Side-chain replacements in a nanobody designed against small nuclear ribonucleoprotein G

Target, small nuclear ribonucleoprotein G from Hymenostomatida: MGGQQQQTTLHKQGYGPDLQKYNGKRLLVYLNARRRVQGTVKGHDNYMNIVLDNAQEIIGKDKFVNIGKAVIRGNSIIRWDCLELI

Starting nanobody, numbered sequentially along the chain: EVQLVESGGGLVQPGGSLRLSCAASGRTFGITMAGWFRQAPGKGRELVASITIEDGITYYPDSVEGRFTISRDNAKRMVYLQMNSLRAEDTAVYYCAARQTNSDGIATIYWGQGTQVTVSS

Computed backbone of the complex, before any changes:
């Protein structure tokens, strides 16, 4: 544990969902019925409907189904993670 | 506070392999994602792999897809990066990162000190 400094970056969430900062980023979206889809965010609307490009549904360990372009309805989203850690 | 300590960096010839390790210590409850970033001289820090802690879902940018593999051992609080088929352009300082979300919904990203990987003939 030498004298090396660990860098800490604090991310404060905004007032409600702000998907604009994730445009162009890879997002893992958790949906109802335990479904999970990852893709590159291409756009969204005020109701959190999200357009993903190069989307894949995760159906098992190391198993994916390619969807291509997907429109994810905001009312189906439980939560999401940005796979680029932002 | 979370502390991350990388190890496993070094000098390797093109085509070679290295395995990086990242040990997490401290108040690690609430860490939901980890990843590896790298920064070459004169360039910005870029993601090379990420993993979700609970489900083990991984992501890689195209530049390392198929050559690098991230994994984790939750019981040992370790994250690993297996780097194969290394190229000169992989030369960089590699940083471990972890994202923790506390009960107030505030996310913090913790960074390790970095470990140097040099790929040269």
């Amino acid at each position: 544990m030498g004298g090396q400094q660990q860098q800490t970056t604090l991310h404060k969430q905004g007032y409600g969902p702000d998907l604009q900062k994730y445009n162009g980023k890879r997002l893992l979206v958790y949906l109802n019925a335990r479904r999970r889809v990852q893709g590159t965010v291409k756009g969204h609307d005020n109701y959190m409907n999200i357009v993903l490009d190069n989307a894949q549904e995760i159906i098992g360990k190391d198993k994916f189904v390619n969807i291509g372009k997907a429109v994810i309805r905001g009312n189906s989203i439980i939560r999401w993670d940005c796979l680029e850690l932002i | 506070e979370v502390q991350l300590v990388e190890s496993g960096g070094g000098l390797v010839q093109p085509g070679g392999s290295l395995r990086l390790s990242c040990a997490a210590s401290g108040r690690t409850f609430g860490i939901t994602m980890a990843g590896w970033f790298r920064q070459a001289p004169g360039k910005g820090r870029e993601l090379v792999a990420s993993i979700t802690i609970e489900d083990g879902i991984t992501y890689y940018p195209d530049s390392v897809e198929g050559r690098f593999t991230i994994s984790r051992d939750n019981a040992k609080r370790m994250v690993y990066l297996q780097m194969n088929s290394l190229r000169a352009e992989d030369t960089a300082v590699y940083y471990c990162a972890a994202r923790q979300t506390n009960s107030d919904g505030i996310a913090t990203i913790y960074w390790g000190q970095g470990t140097q990987v040099t790929v040269s003939s």

All structures and binding effects described here are computed, and none is measured.

(1) The first variant has phenylalanine in place of Thr52 in CDR2, with glycine in place of Ala107 and serine in place of Tyr110 in CDR3. Predicted binding is greatly reduced relative to the starting design, which remains the parent. No reliable pose emerges. The original residues only graze the target, Thr52 near its Leu28 and Leu83 and the others along its N-terminal segment, so their contacts do not explain the loss.

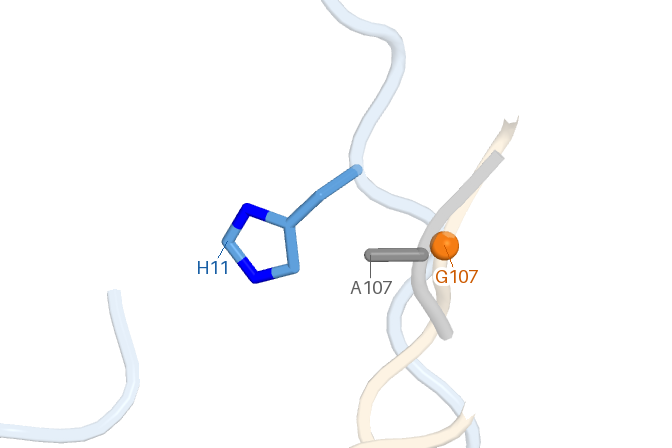
Glycine in place of Ala107 near target His11, overlaid on the parent's pose, with the old side chain gray, the new one orange and target residues blue. Each close-up shows one of several predicted models, with close polar atoms joined by dashes; some don't hold up in repeat predictions, and the text doesn't count them.

(2) Valine in place of Ile57, leucine in place of Thr58, methionine in place of Tyr59 and aspartate in place of Ile109 are together predicted to weaken binding severely. The variant has no dependable pose and is dropped. In the parent's CDR2, Tyr59 lies against target Arg26, Leu83 and Glu84, a broad contact that flexible methionine may not reproduce. Aspartate also brings charge near the target's nonpolar Leu85.

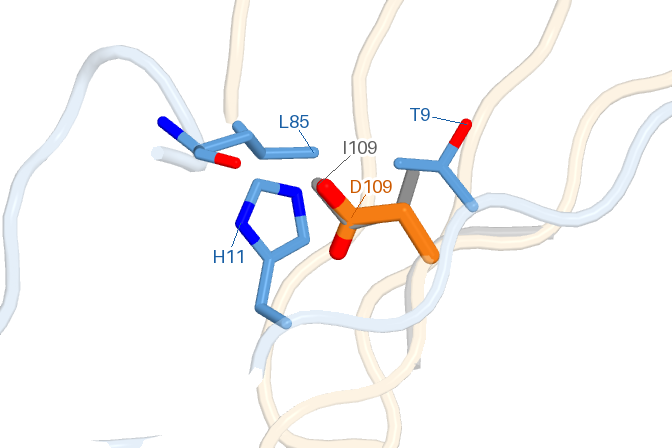
Aspartate in place of Ile109, overlaid on the parent's pose, with target Thr9, His11 and Leu85.

(3) With isoleucine in place of Ser50, aspartate in place of Ile57, leucine in place of Thr108 and arginine in place of Ile109, predicted affinity falls steeply. The complex cannot be modelled with confidence, and the parent stays. Ser50 in CDR2 hydrogen-bonds to the backbone of target Leu83, which an isoleucine side chain cannot do. Two nonpolar positions also become charged, so several causes are plausible.

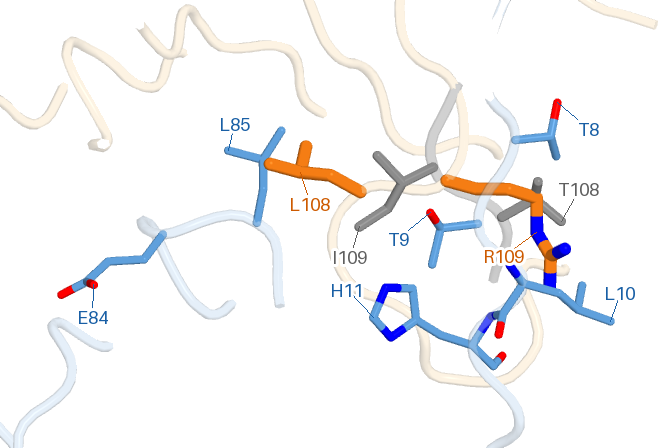
Arginine in place of Ile109 and leucine in place of Thr108, overlaid on the parent's pose, with target Thr8 to His11, Glu84 and Leu85.

(4) This variant carries leucine in place of Met33 in CDR1, tryptophan in place of Ile57 and isoleucine in place of Thr108. The modelled interaction gets weaker, and the parent is kept. Leu33 retains methionine's packing on target Leu83 and Leu85 but loses Asp81 and Cys82. Trp57 reaches beyond target Ile58 to Asp62, Lys63 and Phe64. The pose shifts, and CDR3 gains backbone hydrogen bonds to target Gln6 and Thr8, which apparently do not compensate for the rearrangement.

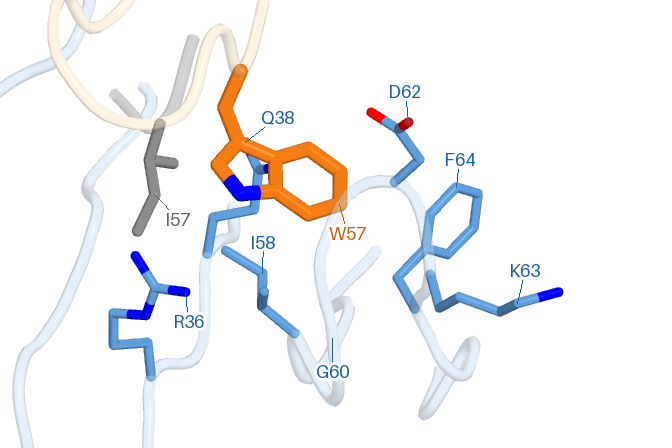
Tryptophan in place of Ile57, with target residues including Ile58, Asp62, Lys63 and Phe64.

(5) Glutamine in place of Met33, glycine in place of Ile57 and histidine in place of Tyr110 are expected to reduce affinity sharply. No credible pose is found, and the variant is set aside. Glutamine puts a polar amide where methionine covered target Asp81 to Leu83 and Leu85, while glycine removes the side chain that met target Ile58. Lost hydrophobic packing is a likely contributor.

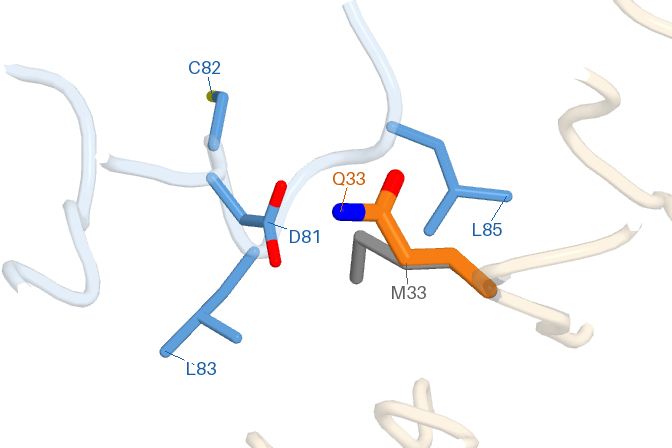
Glutamine in place of Met33, overlaid on the parent's pose, with target Asp81, Cys82, Leu83 and Leu85.

(6) Asparagine in place of Thr32 and valine in place of Met33 are combined with tyrosine in place of Ile106 and serine in place of Ala107. Predicted binding is improved, and this variant becomes the parent. Val33 still packs against target Asp81 and Leu85, and Asn32 now brushes Asp81. In CDR3, Tyr106 turns a glancing contact into packing on target Leu10, His11 and Lys12, Ser107 forms a backbone hydrogen bond with target His11, and Ile109 meets target Ile86. A firmer hold on the N-terminal segment may account for the gain, although no replacement is tested alone.

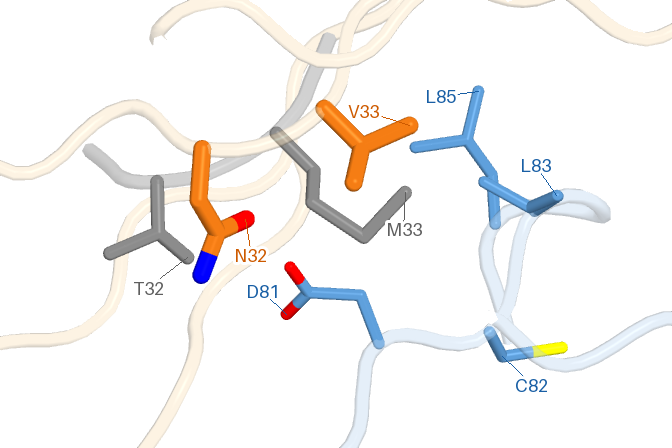
Valine in place of Met33 and asparagine in place of Thr32, with target Asp81, Cys82, Leu83 and Leu85.

(7) With glycine in place of Ala34, tryptophan in place of Ile57 and valine in place of Ala98, predicted affinity falls, so variant 6 remains the parent. Trp57 hydrogen-bonds to target Gln38 and reaches Phe64, but gives up isoleucine's contact with Leu28. Val98 loses a faint contact with target Leu85, while the nanobody's Arg99 gains packing there and a hydrogen bond to the target Cys82 backbone. As in variant 4, the large ring finds new partners without a net benefit.

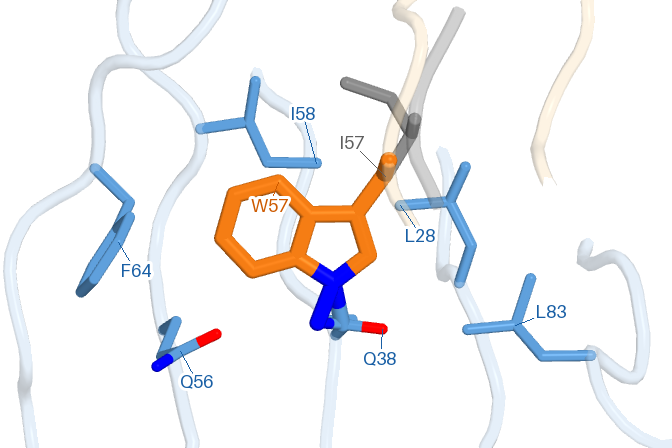
Tryptophan in place of Ile57, with target residues including Leu28, Gln38, Ile58 and Phe64.

(8) Three CDR3 replacements, leucine in place of Arg99, histidine in place of Thr108 and histidine in place of Tyr110, make the modelled interaction much weaker. The pose is unresolved, and none is retained. Of the original residues, only Thr108 packs appreciably, against target Thr8. The contacts explain little, and an altered loop conformation is one possibility.

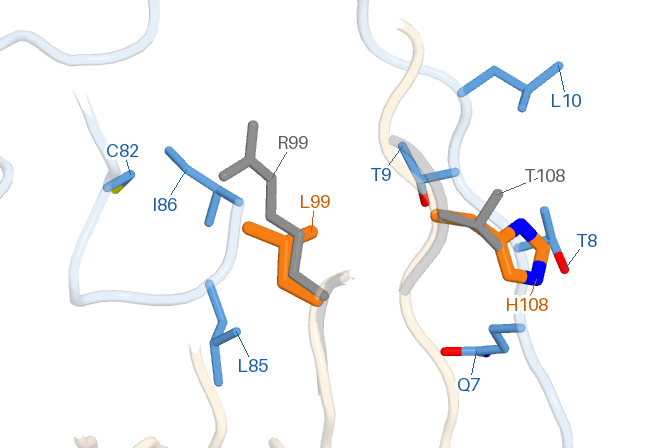
Leucine in place of Arg99 and histidine in place of Thr108, overlaid on the parent's pose, with target residues including Thr8, Cys82 and Leu85.

(9) The next variant has asparagine in place of Gly35, phenylalanine in place of Ile57, isoleucine in place of Thr101 and asparagine in place of Gly105. It is predicted to weaken binding greatly and is discarded. Asn35 gains a hydrogen bond to the target Leu83 backbone, and Ile101 packs on target Gln13. However, Phe57 trades target Leu28 for Gly60 and Lys61, and position 105 loses its backbone hydrogen bond to Gln13. The nanobody's Tyr59 also releases target Leu83 and Glu84, and Val33 releases Asp81, suggesting that the new contacts come at the expense of central ones.

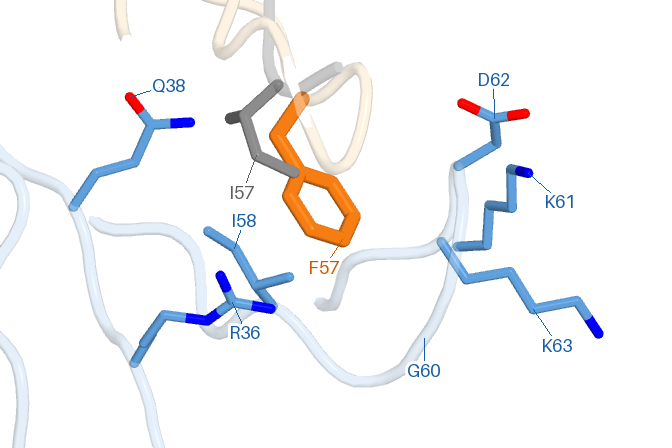
Phenylalanine in place of Ile57, with target residues including Ile58, Gly60 and Lys61.

(10) Predicted binding is strongly reduced by lysine in place of Tyr59, glutamine in place of Arg99 and arginine in place of Gly105. No convincing pose results, and the parent stands. Lysine removes the aromatic ring and may be repelled by target Arg26. Gly105 makes a backbone hydrogen bond with target Gln13, an arrangement that may tolerate a side chain poorly.

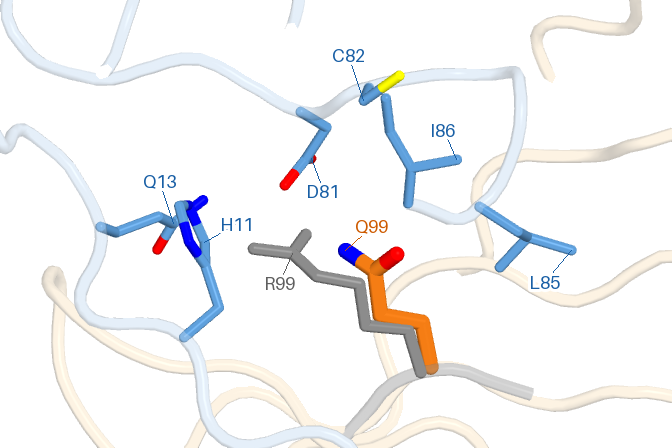
Glutamine in place of Arg99, overlaid on the parent's pose, with target residues including His11, Gln13, Cys82 and Leu85.

(11) Lysine in place of Asn32, glutamate in place of Val33, glutamine in place of Asp55 and glutamine in place of Tyr106 are expected to reduce affinity greatly. The variant lacks a trustworthy pose and is not kept. Glu33 would set a negative charge beside target Asp81, neutral Gln55 cannot maintain the CDR2 salt bridge to target Arg36, and Gln106 lacks the ring that covered target Leu10 to Lys12. Any of these could contribute.

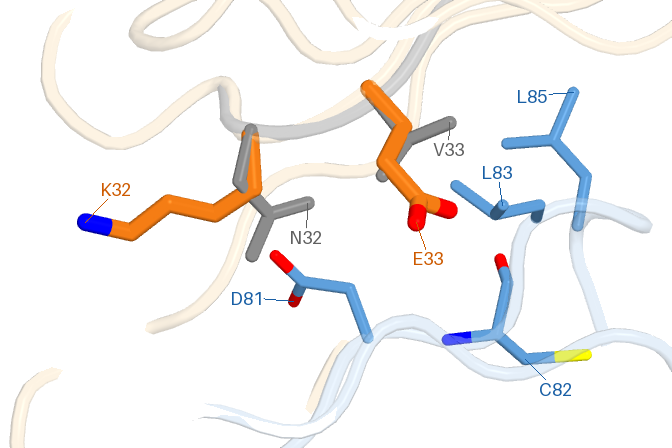
Glutamate in place of Val33 and lysine in place of Asn32, overlaid on the parent's pose, with target Asp81, Cys82, Leu83 and Leu85.

(12) With valine in place of Ile57, asparagine in place of Arg99 and leucine in place of Ile109, the modelled interaction gets stronger, making this the new parent. Leu109 packs on target Leu85 rather than Ile86 and forms a backbone hydrogen bond with target Gln6. Val57 keeps target Leu28 and Ile58, and Asn99 makes only light contact. Although Tyr106 loses target Lys12, CDR2 appears to seat more closely: Thr52 packs on target Leu28, Asp55 packs on target Arg36, and Glu54 forms a salt bridge with that arginine. Val57 also occurs in variant 2, so the loss there probably arose from its companion replacements.

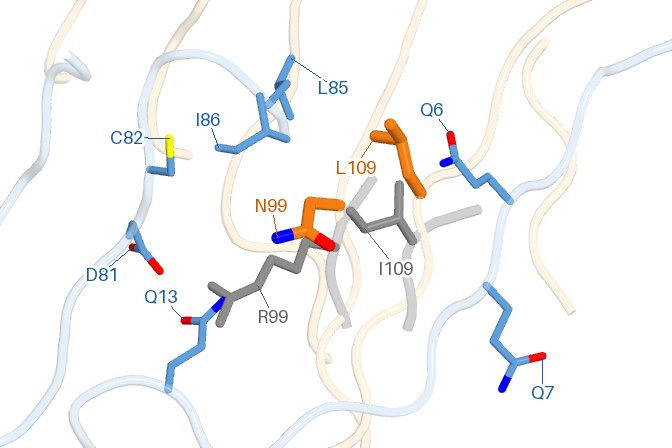
Leucine in place of Ile109 and asparagine in place of Arg99, with target residues including Gln6, Gln13, Leu85 and Ile86.

(13) Glutamate in place of Asp55, valine in place of Thr101 and arginine in place of Asp104 are predicted to strengthen binding, and all are carried forward. Glu55, longer by one methylene, preserves the salt bridge to target Arg36 and adds packing on target Leu28 and Tyr30. The nanobody's Asn32 now hydrogen-bonds to target Asp81, while Glu54 leaves Arg36 and Val57 leaves target Ile58. Val101 only skims target Gln13 and Arg104 has no stable contact, so Glu55 is the likeliest contributor, though its effect is not isolated.

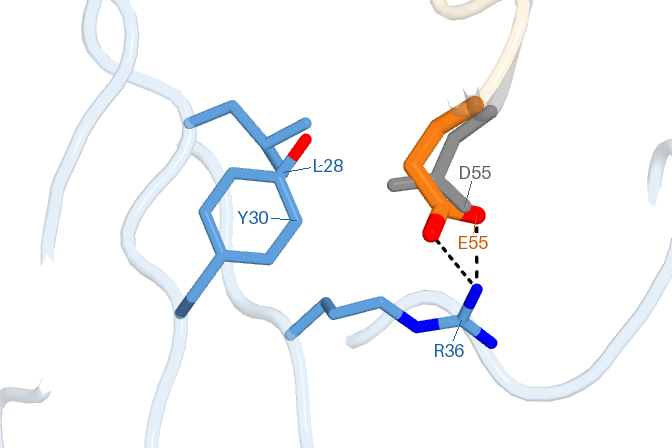
Glutamate in place of Asp55, with target Leu28, Tyr30 and Arg36.

(14) Predicted affinity falls sharply with arginine in place of Asn32, arginine in place of Ser50, glycine in place of Tyr106 and arginine in place of Tyr110. The pose becomes uncertain, and variant 13 remains the parent. The replacements remove the side chains that hydrogen-bond to target Asp81 and the Leu83 backbone, and the ring on target Leu10. Arg32 could in principle pair with Asp81, but its length and the nearby target Arg79 may prevent this.

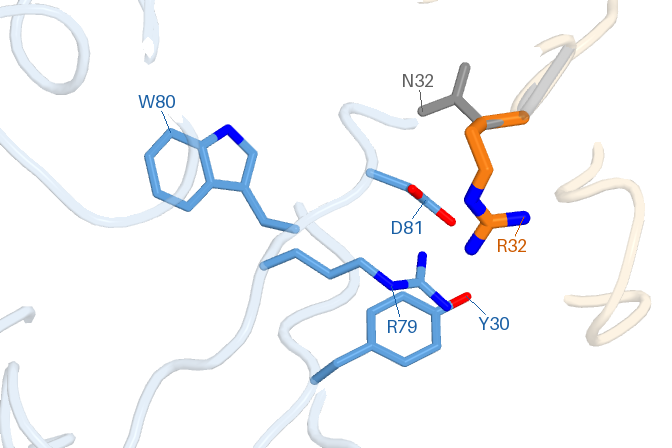
Arginine in place of Asn32, overlaid on the parent's pose, with target Tyr30, Arg79, Trp80 and Asp81.

(15) This variant combines lysine in place of Asn32, methionine in place of Glu55, arginine in place of Tyr59 and glutamine in place of Arg104. Predicted binding is greatly reduced, and the parent is unchanged. No pose is well supported. Methionine might keep the packing on target Leu28 and Tyr30 but cannot form the salt bridge to Arg36, while Arg59 would put a positive charge beside target Arg26.

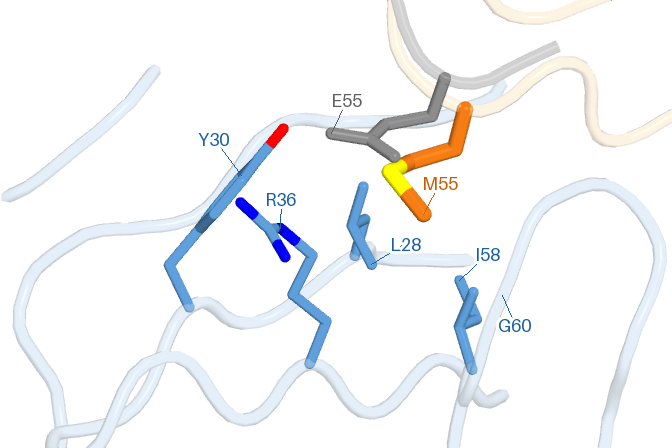
Methionine in place of Glu55, with target residues including Leu28, Tyr30 and Arg36.

(16) Tyrosine in place of Gly35, asparagine in place of Tyr59 and serine in place of Ala97 leave the modelled interaction far weaker. The variant has no reliable pose and is dropped. Gly35 and Ala97 lie at the edge of target Leu85, where a bulky ring may not fit. Asparagine is probably too short to span target Arg26, Leu83 and Glu84 as Tyr59 does.

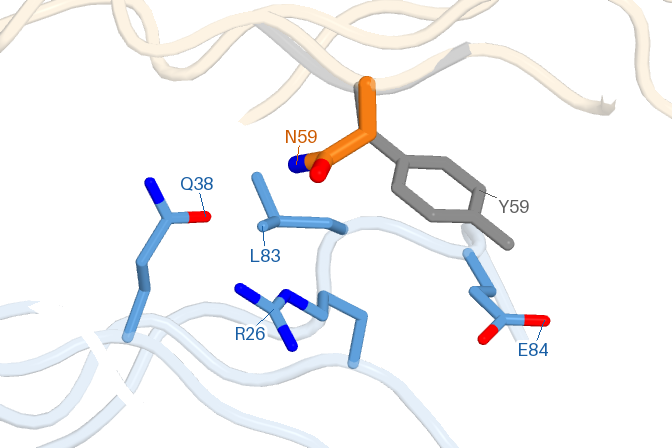
Asparagine in place of Tyr59, overlaid on the parent's pose, with target Arg26, Gln38, Leu83 and Glu84.

(17) Proline in place of Gly35, proline in place of Ala98, phenylalanine in place of Leu109 and serine in place of Tyr110 are predicted to weaken binding severely. No dependable pose is obtained, and the parent is retained. Positions 35, 98 and 109 all border target Leu85. The prolines may distort the nanobody's strands there, and phenylalanine may crowd the space that leucine fills.

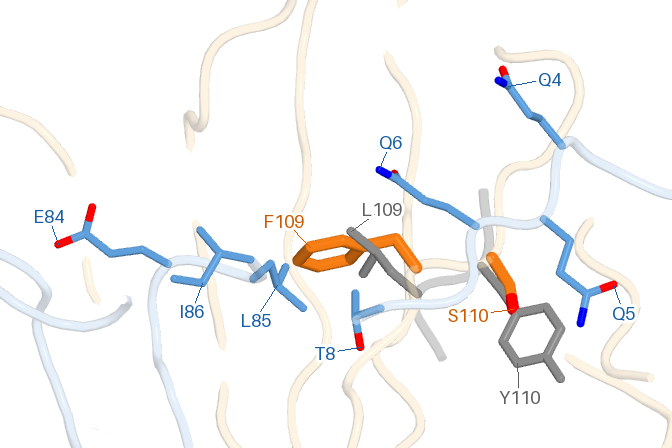
Phenylalanine in place of Leu109 and serine in place of Tyr110, overlaid on the parent's pose, with target residues including Gln5, Gln6 and Leu85.

The best design is variant 13, which accumulates the replacements of variants 6, 12 and 13. Its predicted binding is greatly improved over the start, and its interface is modelled with moderate confidence.

Final sequence: EVQLVESGGGLVQPGGSLRLSCAASGRTFGINVAGWFRQAPGKGRELVASITIEEGVTYYPDSVEGRFTISRDNAKRMVYLQMNSLRAEDTAVYYCAANQVNSRGYSTLYWGQGTQVTVSS

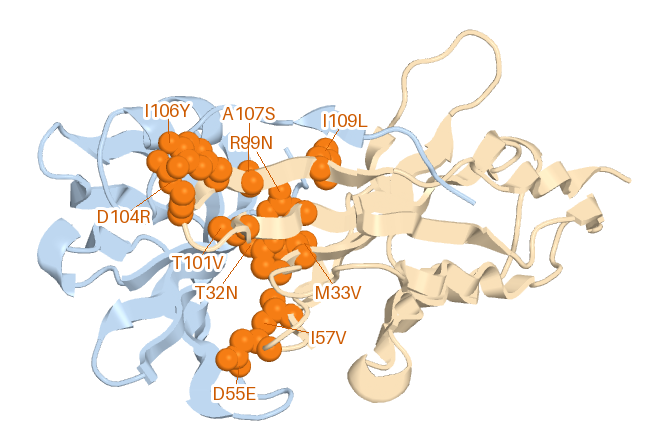
The whole final complex, with the target pale blue, the nanobody pale orange and side chains that differ from the start as orange spheres.

The predictions favor a binder that grips the target's C-terminal residues and the adjoining strands. Target Leu85 takes nonpolar packing from Val33, Phe37 and Leu109, while Leu47 meets target Glu84 and Tyr59 spans target Arg26, Leu83 and Glu84. Small polar side chains supply hydrogen bonds, from Ser50 to the target Leu83 backbone and from Asn32 to target Asp81. Acidic Glu54 and Glu55 pair with target Arg79 and Arg36, respectively. Compact Thr52 and Val57 join Glu55 on target Leu28, and aromatic Tyr106 covers target Leu10.

Because the replacements come in groups, the features to avoid are inferred from recurring patterns. The predictions disfavor aromatic rings at nanobody position 57, polar side chains at 33, positive charge at 32, any charge at 109 and loss of the acid at 55. Every variant that replaces Gly35, Ser50, Tyr59 or Tyr110 has much weaker predicted binding, so these are best retained, although the slight contacts of Tyr110 do not explain its apparent importance.